The starting design is a 121-residue nanobody against 2-amino-4-hydroxy-6-hydroxymethyldihydropteridine pyrophosphokinase from Alphaproteobacteria.

Starting design: QVQLVESGGGLVQAGGSLRLSCAASGFSVSVWRMEWYRQAPGKEREGVALIEPFGHGTRYADSVKGRFTISRDNAKNTVYLQMNSLKPEDTAVYYCNVDRKGPLRGYENYWGQGTQVTVSA

Target: MNRDDGHAPAFDAIVALGSNIGDKVGNIERALSLIAKSGDVQLVKRSRNYRTPPWGKTDQDWFVNACVSVTTELSPHGLLRRCLEVETQMGRERSEKWGPRVIDLDVLVYRGVEMSDKELVLPHPHITQRAFVLAPLADVAADMELNGRTIEEWLHDIDAEGVTPLA

The two are predicted to dock like this:
Amino acid sequence: MNRDDGHAPAFDAIVALGSNIGDKVGNIERALSLIAKSGDVQLVKRSRNYRTPPWGKTDQDWFVNACVSVTTELSPHGLLRRCLEVETQMGRERSEKWGPRVIDLDVLVYRGVEMSDKELVLPHPHITQRAFVLAPLADVAADMELNGRTIEEWLHDIDAEGVTPLA
Amino acid sequence: QVQLVESGGGLVQAGGSLRLSCAASGFSVSVWRMEWYRQAPGKEREGVALIEPFGHGTRYADSVKGRFTISRDNAKNTVYLQMNSLKPEDTAVYYCNVDRKGPLRGYENYWGQGTQVTVSA
């Protein structure tokens, strides 16, 4: 049984990842491993890692940001819960009570889904306003349209000062 | 429109019990870490108990371990703090807190207005 969509997109959803504490690149790698561990989320394409400045406060440490496109049988809310479970698990691996979280995972888009409820807004409402989202997103979905423009077009028009790829 | 409303505080004699409630709106208590804090007059706010989402357990400050129990009722979107064997040192304003994602990146804490607990000797 096949769907009639011609050349199906390579992904069902895109997840953004961010870390600004500890081994930031290692945290990204660990989170990618965990999100895919159960076999019901498959990583399709990952962006480069980006070093990005902290917004609003100049005395905070730099972030590492990335995006990954995935295929999945999970619903949009199922994927959200998987992301939150990964965050919680990585926080439990720390020995400190009440310590800060080491990783953030956000569902940016889910193919064919527009929704807004108290747990989840898709597409994510701030994608086109943040270079630290747009830059890695362009690595995985440059020609995807949001609000009438491609990700690449949004990225070219935004101030991306300080957002640089890592090797 | 995240709101947290604490209730159940009051005056109780040492050795007594109280159950605090934290009714939440604007989010589901089932998917976020929920926390109780307290602040005695002239002291810094301190963590008391927390409950992790997804069955990942609970944690307690050493000063309350064995006496206090945090729990969650997902159907009522409410978190509880059962406080047993209360001591005068437990006198404080107790605050409910959710640690959830903000609209941009990172997590933010959202606080209720607090409920007073007074334990008389």

Residues are numbered sequentially along each chain, not by an antibody scheme. In the binder's CDR3, K101 forms salt bridges with target E87, D104 and D106, while R105 lies against target F63 and F132. CDR2 rests on the target helix bearing R81, L84 and T88, CDR1 reaches target E119, and the framework meets target K97.

Every structure and outcome here is computed, and none is measured in a laboratory. Each design is made from, and compared with, the best so far, called the current lead.

## Design 1: G47→R

Does the binder attach better after G47→R? No, it is predicted to attach about as before. Framework G47 only grazes target W98, whereas arginine packs against it and hydrogen-bonds to its backbone. Binder Y60 and D62 lose their bonds to target K97, however, which may cancel the gain. The starting design remains the current lead.

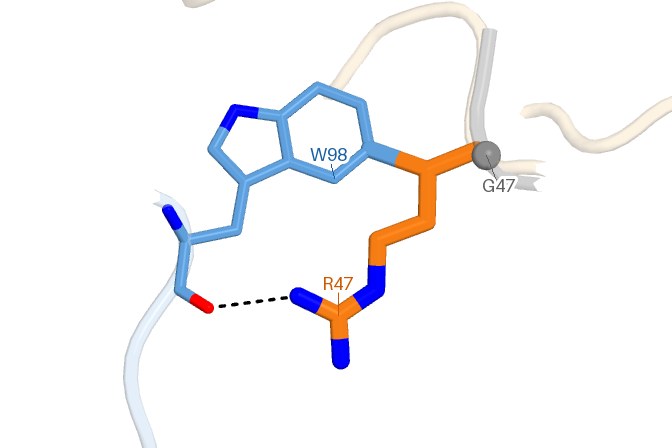
G47→R beside target W98, with the old side chain gray, the new one orange and target residues blue. Each close-up shows one of several predicted models, with close polar atoms joined by dashes; a bond that most other predictions lack is treated as absent in the text.

## Design 2: D99→S

Does binding go down after D99→S? No, predicted binding stays level. This CDR3 position gives up a salt bridge with target R101, which serine hardly reaches, suggesting that the bridge adds little overall. The mutation is not kept.

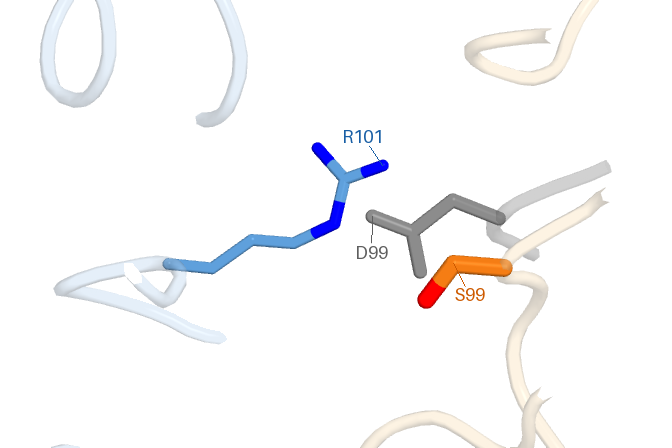
D99→S beside target R101.

## Design 3: P103→K

Is P103→K deleterious to binding? No, it is predicted to be advantageous. The CDR3 proline only brushes target H126, while lysine lies against target W55. Its long hydrocarbon stem plausibly suits that aromatic surface. This design becomes the current lead.

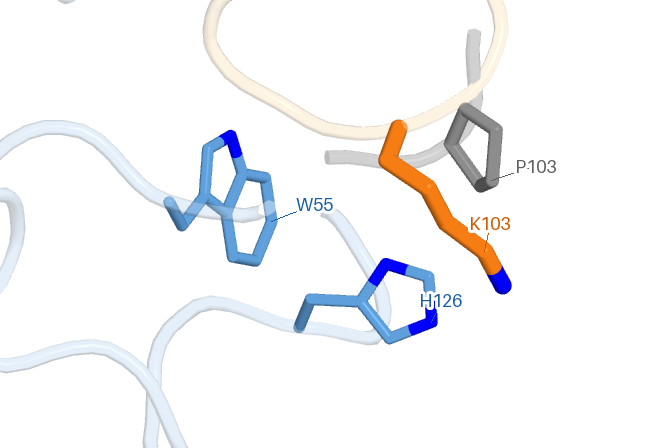
P103→K with target W55 and H126.

## Design 4: S28→T

What would you expect from S28→T? Expect much stronger binding. In this comparison the CDR1 serine only packs against target E119, though it shows a hydrogen bond in the initial model. Threonine packs there and hydrogen-bonds through both backbone and side chain.

Binder W32 also gains a hydrogen bond to target E119, and binder H56 one to target E85, while CDR2 loses some packing on the helix. Threonine's branched side chain may hold its hydroxyl in a useful orientation. T28 joins K103 in the current lead.

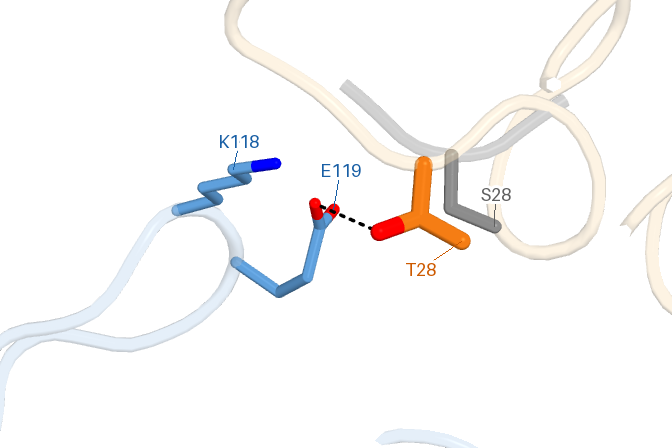
S28→T with target K118 and E119.

## Design 5: T28→E

Is T28→E good or bad for binding? Bad, by prediction. Glutamate keeps the backbone bond to target E119 and adds a salt bridge with target K118, but loses the side-chain hydrogen bond. The new charge pair apparently cannot replace a small hydroxyl beside that acidic residue. T28 stays.

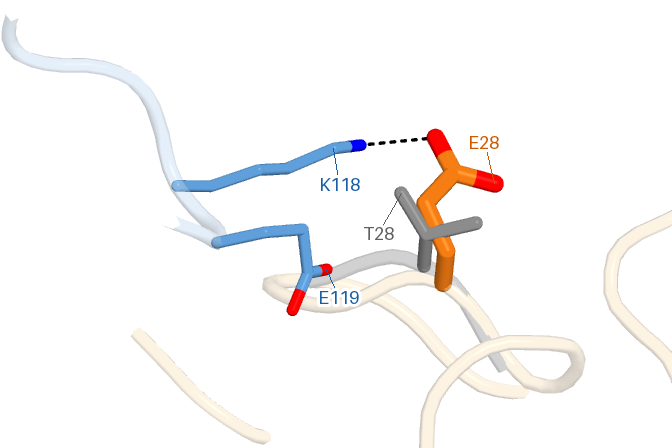
T28→E with target K118 and E119.

## Design 6: K101→D

Is K101→D worth synthesizing for tighter binding? No, it is predicted to bind far worse. The CDR3 lysine pairs with target E87, D104 and D106 and hydrogen-bonds to the backbone of target L105. The variant cannot be placed reliably, so its contacts are unknown, but repulsion between aspartate and this acidic cluster is a reasonable inference. K101 stays.

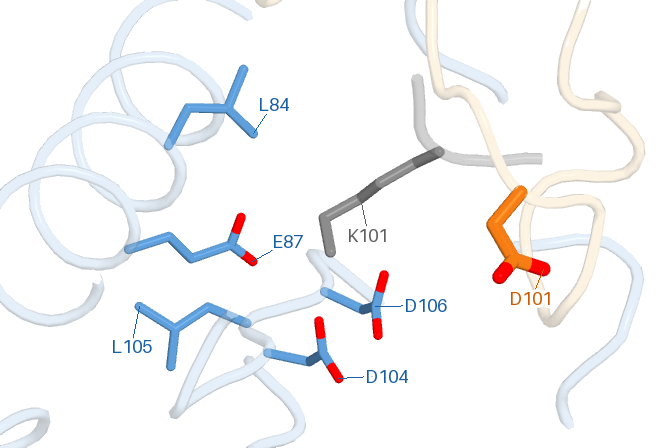
K101→D laid onto the earlier design's pose, with target L84, E87, D104, L105 and D106.

## Design 7: S30→E/K101→G

Does the binder attach better after S30→E/K101→G? No, it is predicted to attach far less well. Position 30 in CDR1 makes no consistent contact with either side chain. Glycine at 101 loses the lysine's salt bridges and only skims target R101, while binder T28 and W32 lose hydrogen bonds to target E119. The missing lysine is the likelier cause, though this pair cannot establish it. Neither mutation is kept.

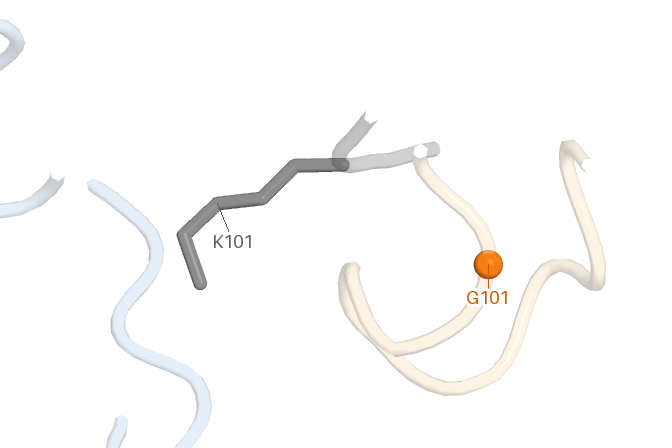
K101→G with the old binder laid onto the new pose, where no target residue is near enough to draw.

## Design 8: R105→L

Does binding go down after R105→L? Yes, predicted binding falls sharply. The CDR3 arginine hydrogen-bonds to target T52, N65 and the P53 backbone, bonds through its own backbone to target W55 and D106, and packs against target F63 and F132. Leucine instead touches target D106, H124 and V133 in a shifted pose, and binder H56 and R59 lose hydrogen bonds. Nonpolar packing seems a poor substitute for that polar network. R105 stays.

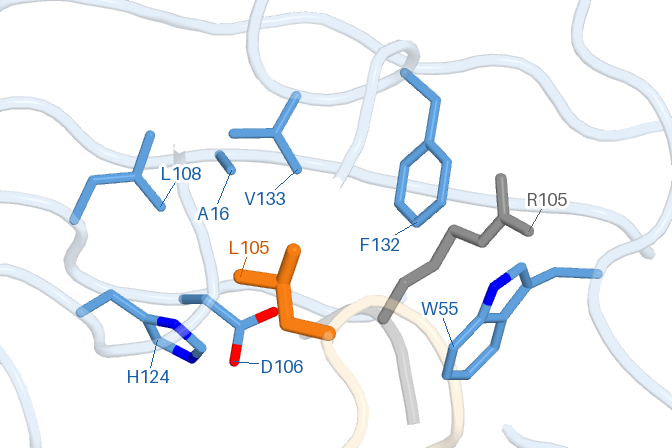
R105→L among target residues including W55, D106, H124, F132 and V133.

## Design 9: T28→K

Is T28→K deleterious to binding? Yes, it is predicted to be severely so. Like glutamate, lysine keeps the backbone bond to target E119 but loses the side-chain bond. Binder H56 also loses its hydrogen bond to target E85, although CDR2 regains some packing. With both charges faring worse, threonine's shape and hydroxyl look important, and nearby target K118 may further disfavor lysine. T28 stays.

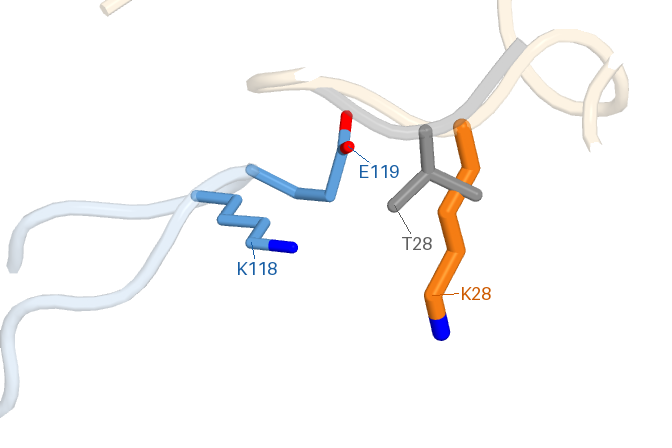
T28→K with target K118 and E119.

## Design 10: E52→N/R105→Q

What would you expect from E52→N/R105→Q? Expect much weaker binding. In CDR2, asparagine still touches target T88 but loses the glutamate's salt bridge with target R92. In CDR3, glutamine retains the aromatic packing and the bonds to target N65 and D106, but loses those to target T52, P53 and W55. Binder K101 also loses its bridge to target D104. Either mutation could be responsible, and neither is kept.

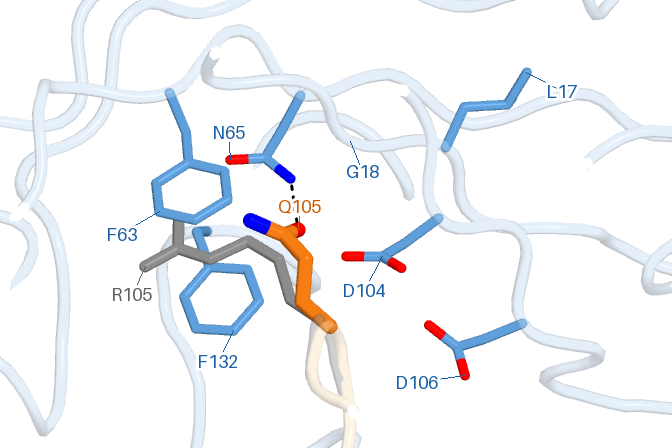
R105→Q among target residues including F63, N65, D106 and F132.

## Design 11: F54→S

Is F54→S good or bad for binding? Bad, as modelled. The CDR2 phenylalanine covers R81 and L84 on the target helix, whereas serine finds no lasting contact. Binder W32 and K101 gain some packing, apparently too little to replace a broad ring on this surface. The current lead is unchanged.

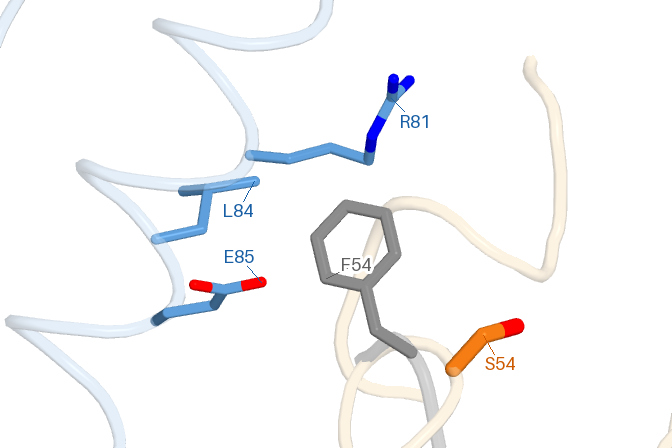
F54→S with target R81, L84 and E85.

## Design 12: F54→Y/D99→Q

Is F54→Y/D99→Q worth synthesizing for tighter binding? Yes, likely so, since predicted binding improves. Tyrosine preserves the ring's contact with target R81 and L84, and glutamine replaces the salt bridge to target R101 with a hydrogen bond. Binder W32, A61 and K101 gain packing against target E119, W98 and L84, respectively, although the lysine loses its bridge to target D104. A closer overall fit may explain the gain, but neither mutation can be credited alone. Both enter the current lead.

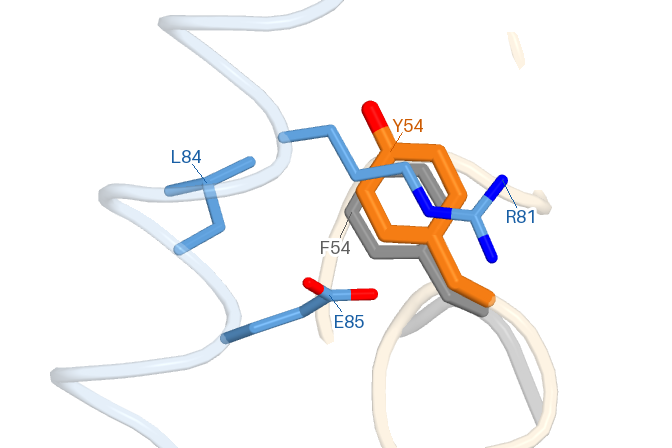
F54→Y with target R81, L84 and E85.

## Design 13: Y107→R

Does the binder attach better after Y107→R? No, its modelled attachment is about as before. The CDR3 tyrosine hydrogen-bonds to target E87 and packs against target R101. Arginine forms a salt bridge with the former but brings positive charge close to the latter, so the effects may offset each other. Y107 stays.

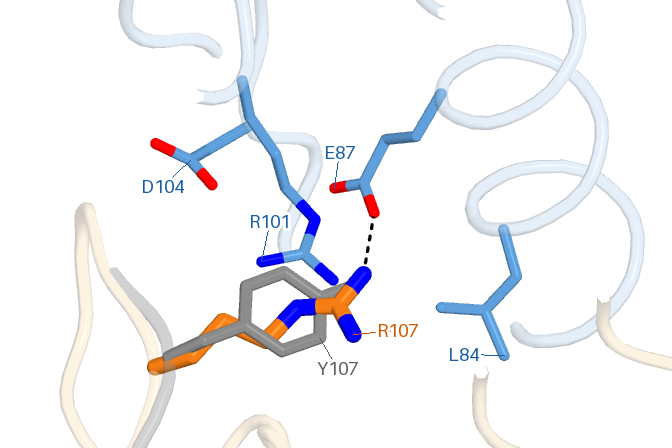
Y107→R with target L84, E87, R101 and D104.

## Design 14: L50→F

Does binding go down after L50→F? No, computed binding holds level. The CDR2 leucine already rests against target W98, and phenylalanine extends that contact to target K97. The extra bulk seems tolerated without helping, so L50 stays.

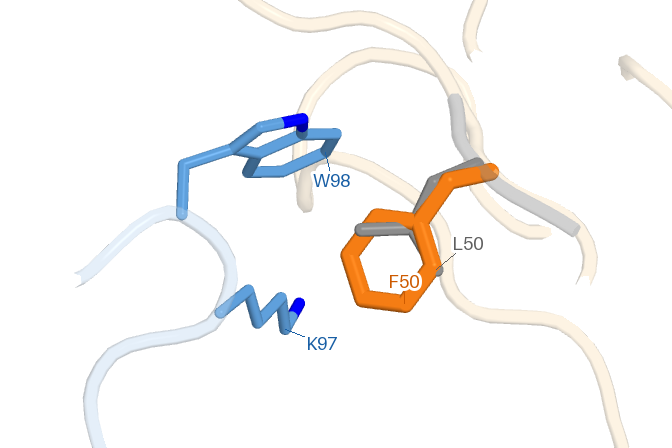
L50→F with target K97 and W98.

## Design 15: G26→E

Is G26→E deleterious to binding? No, it is predicted to be neutral. Both residues make only glancing contact from CDR1 with target K118. No salt bridge forms, which may be why the complementary charge brings nothing. G26 stays.

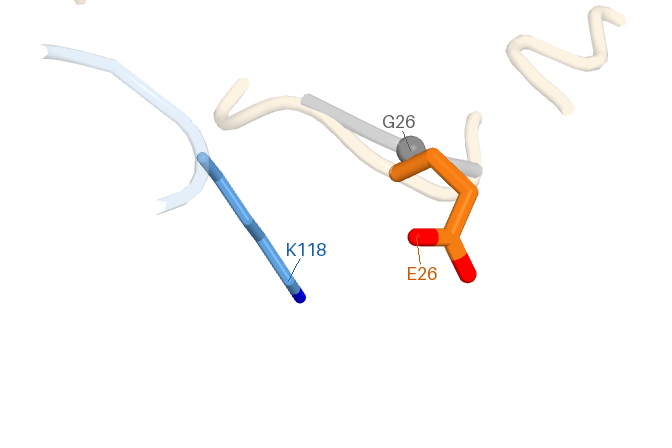
G26→E beside target K118.

## Design 16: K101→G

What would you expect from K101→G alone? Expect much weaker binding. Glycine gives up the salt bridges with target E87 and D106, the bond to target L105 and the packing against target L84. Binder T28 and W32 again lose hydrogen bonds to target E119. Removing the lysine is thus enough for a large predicted loss, without any change at binder position 30. K101 stays.

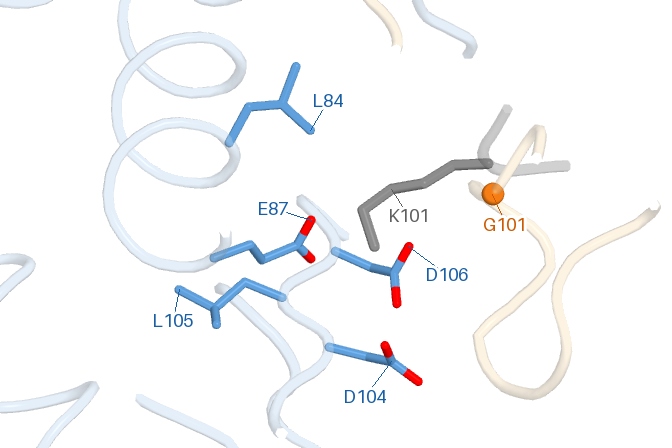
K101→G with target L84, E87, D104, L105 and D106.

## Design 17: V31→H/G47→W

Is V31→H/G47→W good or bad for binding? Very bad, by prediction. In CDR1, histidine trades valine's packing against target E119 for a hydrogen bond. In the framework, tryptophan packs against target W98, which glycine scarcely reaches. Meanwhile binder W32 loses packing with target E119, and binder H56 loses its hold on target E85. The larger residues may disturb the fit, but the contacts do not clearly explain so large a drop or single out either mutation. Neither is kept.

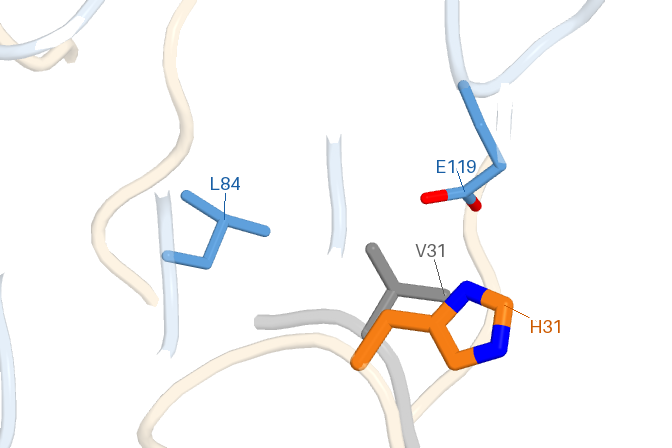
V31→H with target L84 and E119.

## Design 18: F27→L

Is F27→L worth synthesizing for tighter binding? Probably not, as predicted binding looks unchanged. Either side chain at this CDR1 position only grazes target K118 and E119, so there seems little to gain or lose. F27 stays.

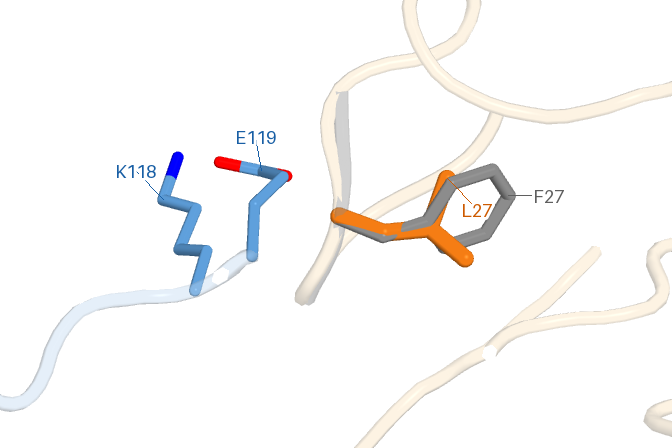
F27→L with target K118 and E119.

## What this target wants

The best design overall carries S28→T/F54→Y/D99→Q/P103→K. It is predicted to bind far better than the starting design, and its interface is modelled with confidence.

Final design: QVQLVESGGGLVQAGGSLRLSCAASGFTVSVWRMEWYRQAPGKEREGVALIEPYGHGTRYADSVKGRFTISRDNAKNTVYLQMNSLKPEDTAVYYCNVQRKGKLRGYENYWGQGTQVTVSA

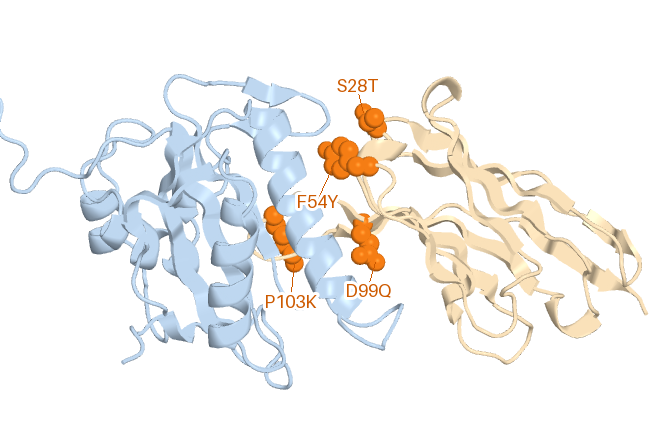
The final complex, with the target pale blue, the binder pale orange and side chains that differ from the start as orange spheres.

The predictions favor two long, positive side chains in CDR3. Binder K101 meets the acidic patch around target E87 and D106, and binder R105 combines hydrogen bonds to target T52, P53 and N65 with packing against target F63 and F132. They also favor threonine at binder position 28 to bond with target E119, an aromatic ring at 54 to cover target R81 and L84, and lysine over proline at 103 beside target W55. Binder Y54 and Q99 are supported only as a pair.

The predictions argue against shortening or removing either positive anchor, placing a long charged residue at 28, shrinking 54 to serine, or enlarging 31 and 47 together. The single mutations tried at binder positions 26, 27, 47, 50, 99 and 107 change little, even when they add a contact. The favored binder keeps its anchors and refines the fit around them.